Scientist: The target is a general odorant-binding protein 19d-like from Staphylinoidea, and the site is mostly helical, with some loop residues.

The target sequence is MHYFTFVYVLVIATLASVQAEDNKVSKEKLREAAMIIVNDCKEKEGASDEDIAALKEHKLPKSEKGLCMIQCLYNTIKIMKDGKFNKAGAIEVSSQALKGDEAKLTKMKEVMNECEKEIGETTGCQVAKLITECIAKHGKEFGITIPHMKSM

The starting minibinder, 77 residues long, is SDDDDDADDALSFFLRIFLFFTAAVAQAEELAEELGLELSEEEMQELIEQIMEQLEEILGDDPDSEEAREFWDEVFG

Colleague: Its first helix supplies most of the interface, helped by the other two. All structures and binding outcomes here are computational estimates, and none has been measured.

Scientist: Mutations are on the binder, so take the partners we name as target residues. How does the opening round, A7P/F14L/L19H, fare?

Colleague: In helix 1, A7 grazes T132 and A136, F14 packs against Y74, I77, I79 and I135, and L19 meets L30. The variant underperforms badly in silico, with no reliable pose. Proline may disturb the helix and the others may weaken nonpolar packing, but their effects can't be separated.

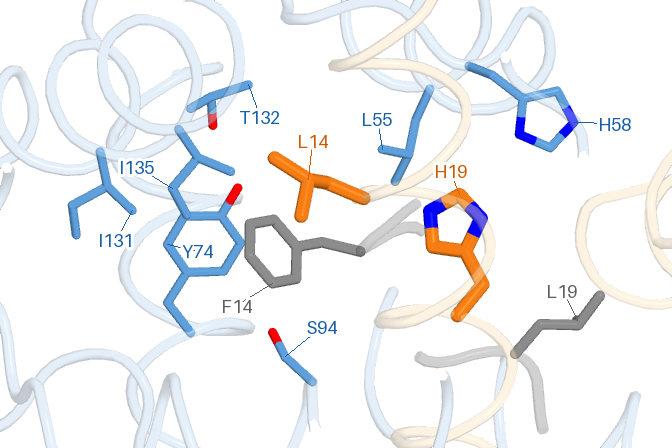
F14L and L19H with target H58, Y74 and I135, showing old side chains in gray, new ones in orange and target residues in blue. These views use one predicted model apiece and draw its polar contacts as dashes; the description keeps to bonds found in a majority of the models.

Scientist: What about L59M, in helix 2?

Colleague: L59 lightly touches S26, K27 and L30. The modelled interaction gets much weaker, and the binder's placement becomes uncertain. Such faint contacts don't explain the loss.

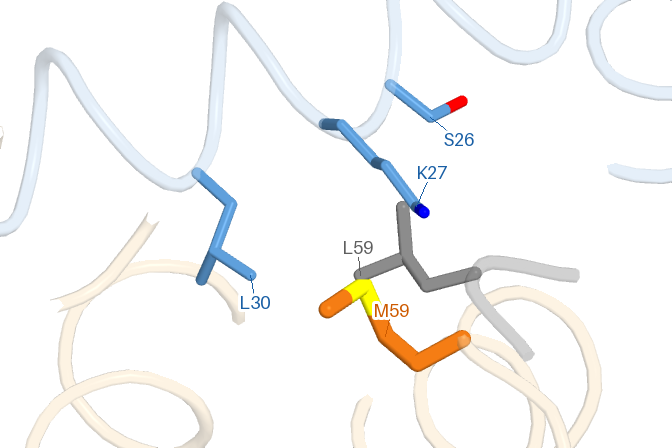
L59M with target S26, K27 and L30.

Scientist: And L31Q, in helix 1?

Colleague: L31 rests on A16. Glutamine is predicted to destabilize the complex. No dependable pose emerges, though a polar amide plausibly suits that nonpolar contact poorly.

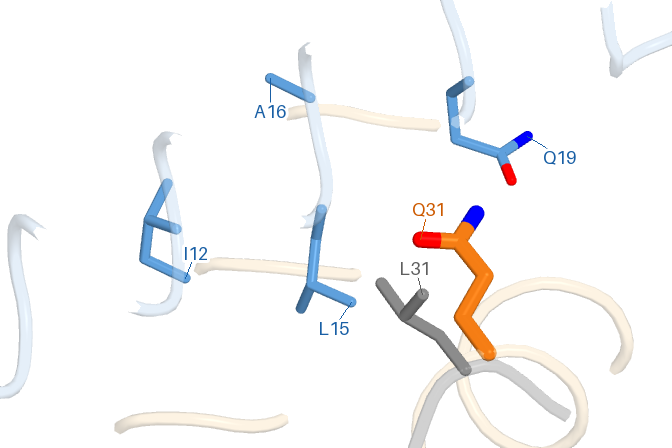
L31Q with target I12, L15 and A16.

Scientist: What does A23Y do?

Colleague: A23, in helix 1, sits against L30. Tyrosine underperforms by a wide margin in silico and leaves the pose unresolved, perhaps because its ring lacks room.

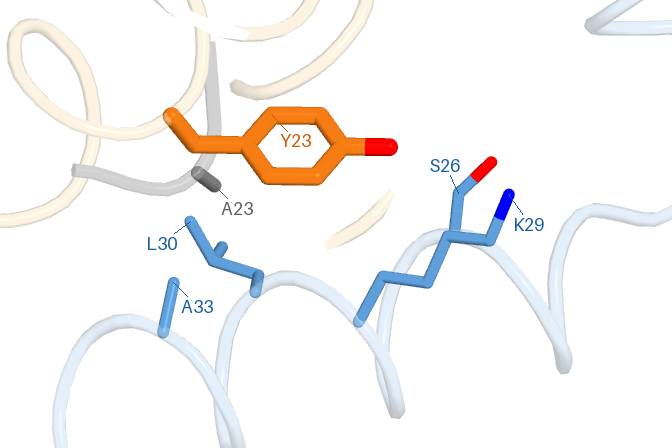
A23Y with target K29, L30 and A33.

Scientist: Still on the starting design, how about L11N?

Colleague: L11 lies against the target loop of H58, K59 and L60. The modelled interaction gets weaker. The binder shifts, and asparagine only skims T132, E133 and A136, suggesting that leucine anchors helix 1 on that loop.

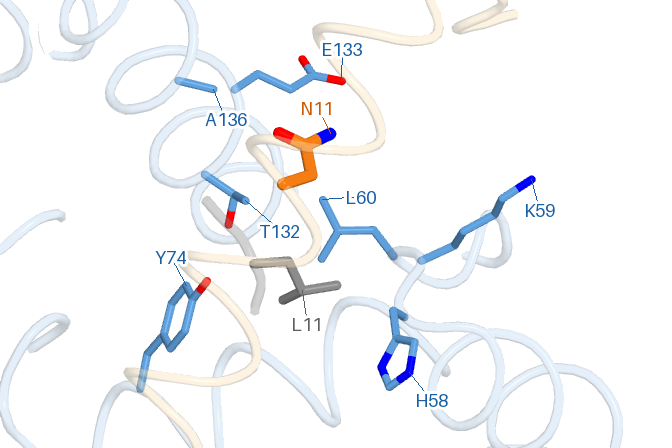
L11N with target H58, K59, L60 and T132.

Scientist: And L11R/Q45E/R69Q?

Colleague: Besides that leucine, this replaces Q45 in helix 2, which brushes E92, and R69 in helix 3, which has no steady partner. The set is predicted to destabilize the complex severely, and gives no trustworthy pose. Losing the leucine would fit the previous round, but isn't isolated here.

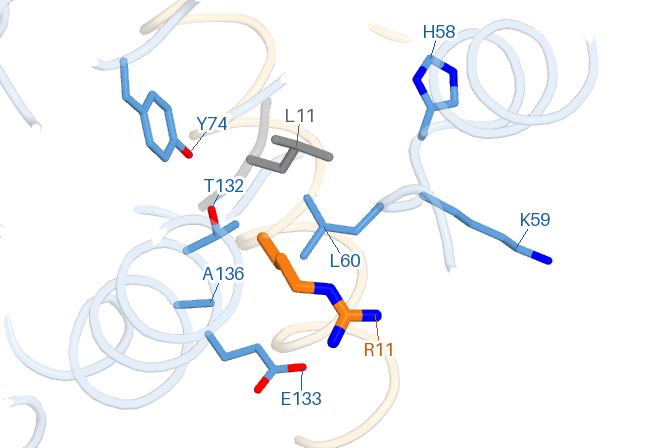
L11R with target H58, K59 and L60.

Scientist: What happens next door, with A10V?

Colleague: A10 contacts T132 and A136. Valine outperforms it in silico, making this the current lead. It keeps both partners and adds I135, so the slightly larger nonpolar side chain probably fills spare space.

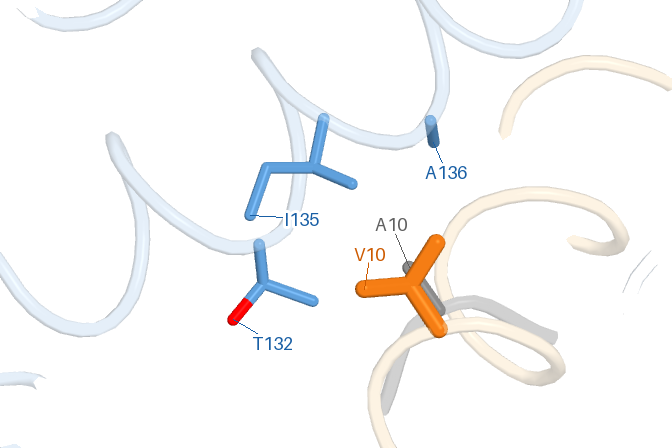
A10V with target T132, I135 and A136.

Scientist: On that background, what about F14A/L15F/Q45E?

Colleague: F14 sits among Y74, I77, I79 and I135, L15 leans on H58, and Q45 grazes E92. The modelled interaction gets far weaker, with no convincing pose. Both variants lacking binder F14 suffer, hinting that its ring matters, though each carries other mutations.

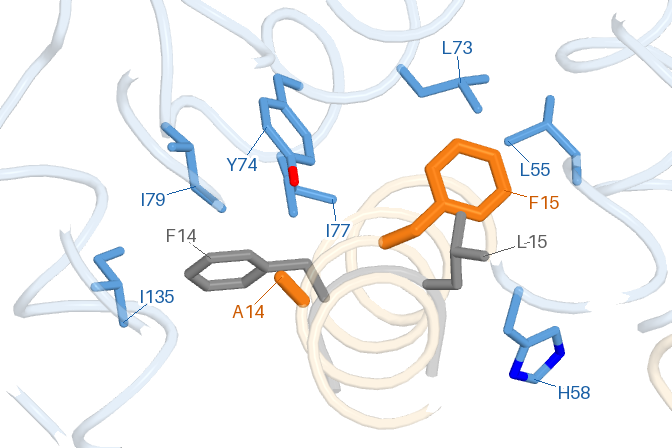
F14A and L15F laid onto the earlier design's pose, with target H58, Y74 and I77.

Scientist: And the charge reversal E56K?

Colleague: E56, in helix 2, just reaches Q96. Lysine underperforms in silico. It brushes Q96 and A97, while binder L15 trades target H58 for L55. These contacts offer no clear cause.

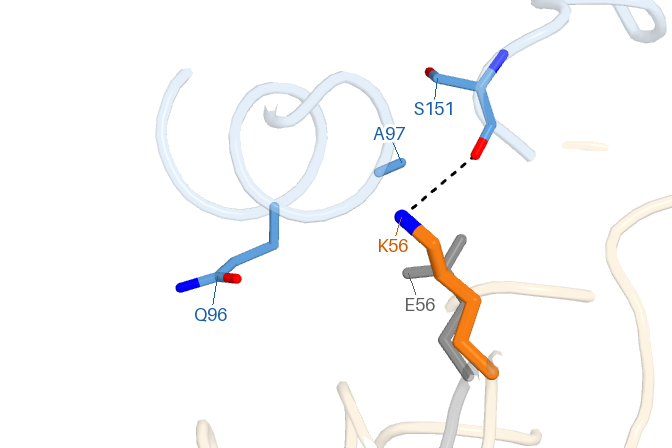
E56K with target Q96 and A97.

Scientist: How does D6A/F21R/Q45E compare?

Colleague: In helix 1, D6 forms a salt bridge with K140 and F21 covers T76 and I77, while Q45 in helix 2 grazes E92. The modelled interaction is essentially unchanged, so the current lead stays. Alanine loses the bridge, arginine keeps I77 but approaches the positive K78, and glutamate pairs with K78 while nearing the negative E92. Gains and losses may cancel.

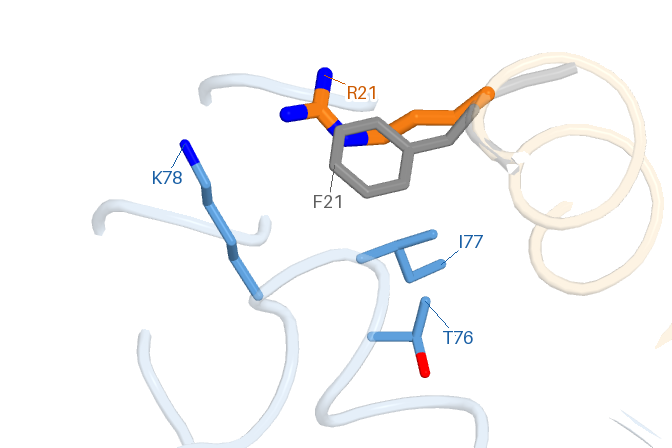
F21R with target T76, I77 and K78.

Scientist: What about L55A, in helix 2?

Colleague: Binder L55 makes only glancing contact with L30. The mutation is predicted to destabilize the complex. Alanine still grazes L30, but binder L11 and L15 lose H58, and F14 loses I77. Bulk here may support helix 1 indirectly.

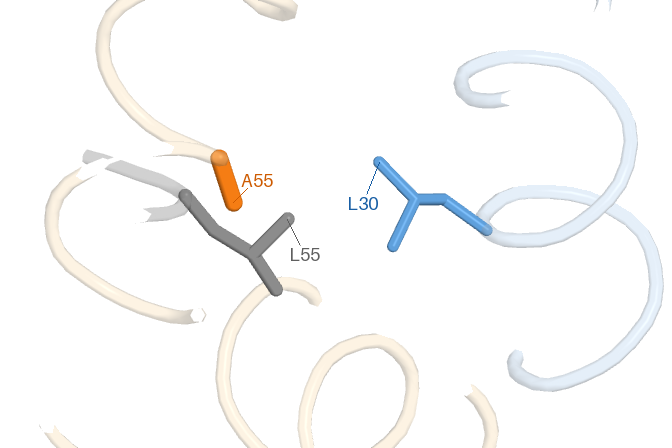
L55A with target L30.

Scientist: And L55F?

Colleague: Replacing the same leucine beside L30, phenylalanine comes out about level in silico and isn't kept. It settles against V25, consistent with the position accepting either large nonpolar residue.

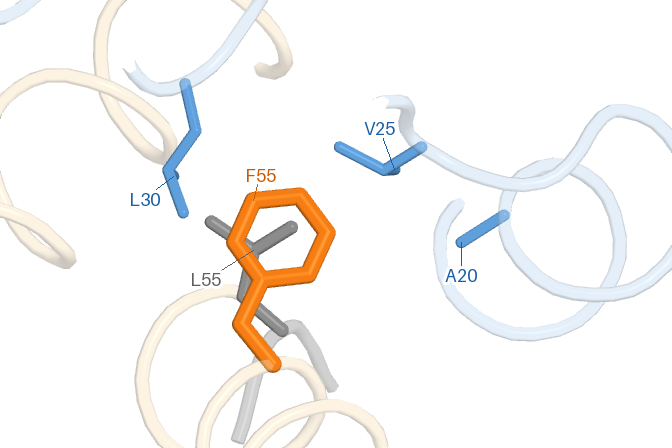
L55F with target A20, V25 and L30.

Scientist: What comes of D2S/F20L/F21R?

Colleague: Neither D2, in a loop, nor F20, in helix 1, has a steady partner in the current lead, and F21 lies on T76 and I77. The modelled interaction gets stronger, and all three carry forward. Serine stays free, leucine skims L30, and arginine contacts I77 near K78. Binder I58 also gains N23 and S26, so helix 2 may sit better, but no single mutation can take the credit.

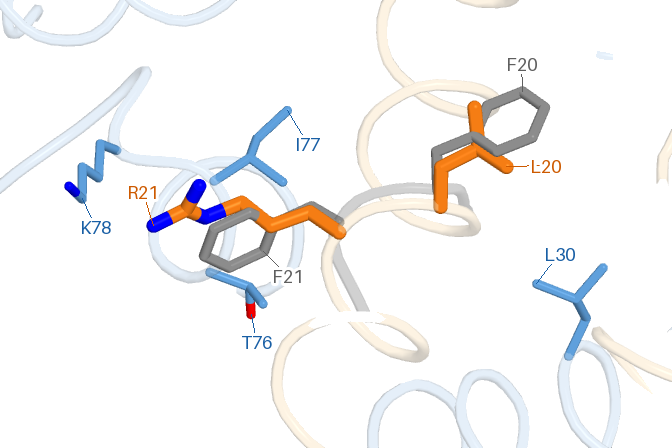
F21R and F20L with target L30, T76, I77 and K78.

Scientist: How does E56K behave in this setting?

Colleague: E56 now has no consistent partner. Lysine again underperforms in silico. It grazes Q96 and A97, while binder E49 loses Q96 and E53 loses its salt bridge to K99. A positive charge may unsettle this acidic stretch.

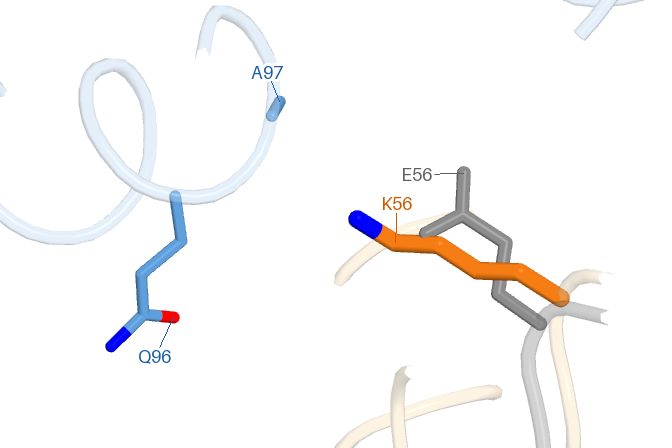
E56K with target Q96 and A97.

Scientist: What about S12M, in helix 1?

Colleague: S12 hydrogen-bonds to H58 and nestles against it and M149. Methionine is predicted to destabilize the complex greatly. It touches H58 without the hydrogen bond, and binder L11 and L15 lose that histidine. A small hydroxyl side chain probably lets the helix sit closely there.

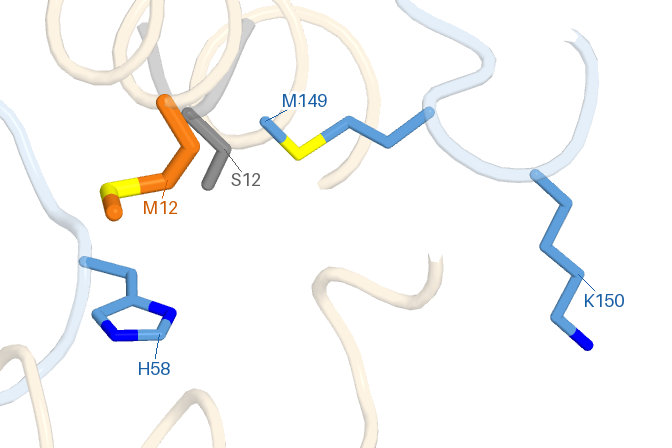
S12M with target H58 and M149.

Scientist: And D8Q, one turn earlier?

Colleague: D8 makes a salt bridge with K59. Predicted binding holds about steady, and the current lead keeps aspartate. Glutamine contacts H58 and hydrogen-bonds to the backbone of E57, which may compensate for the lost bridge.

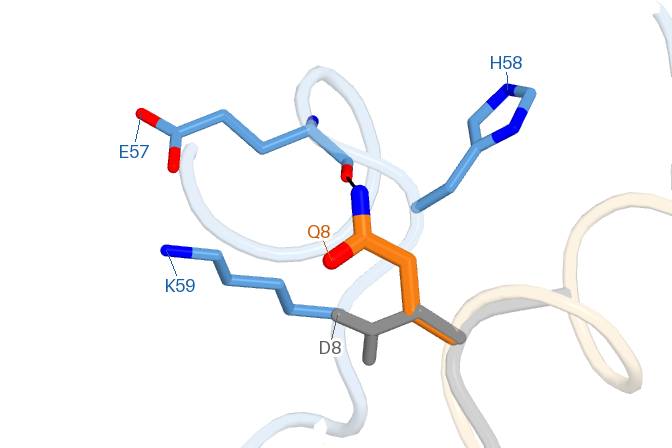
D8Q with target E57, H58 and K59.

Scientist: What does E49A do?

Colleague: E49, in helix 2, lies against Q96 and makes a backbone hydrogen bond to it. Alanine is predicted to stabilize the complex and is kept. It still contacts Q96, while binder Q45 gains a backbone hydrogen bond to Q96 and packs against E92. Removing a negative charge near target E92 may ease repulsion.

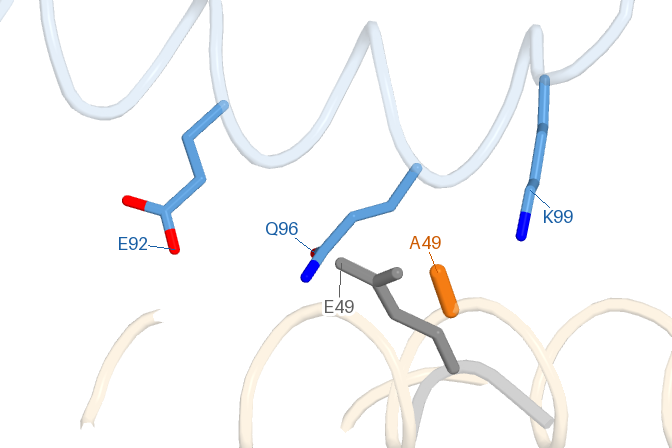
E49A with target E92, Q96 and K99.

Scientist: Which design is best overall?

Colleague: That one, carrying D2S/A10V/F20L/F21R/E49A. It far outperforms the start in silico, with a confidently predicted interface.

Its sequence is SSDDDDADDVLSFFLRIFLLRTAAVAQAEELAEELGLELSEEEMQELIAQIMEQLEEILGDDPDSEEAREFWDEVFG

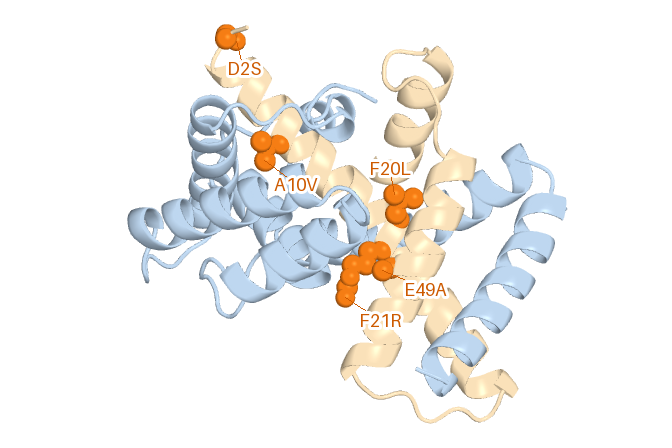
The final complex, with the target pale blue, the binder pale orange and side chains that differ from the start as orange spheres.

Scientist: So what does this target want from a binder?

Colleague: The predictions favor a nonpolar face on helix 1: valine at 10 against T132, I135 and A136, leucine at 11 on the H58 loop, and probably phenylalanine at 14, with serine at 12 hydrogen-bonding to H58. Binder I17, F18 and F76 also make hydrophobic contacts, though no round tests them. Elsewhere on the binder, they favor alanine at 23 and 49, leucine at 31 and 59, and a large nonpolar residue at 55, while position 8 accepts aspartate or glutamine. They disfavor polar replacements at 11 and 31, bulk at 12 and 23, alanine at 55, lysine at 56 and methionine at 59.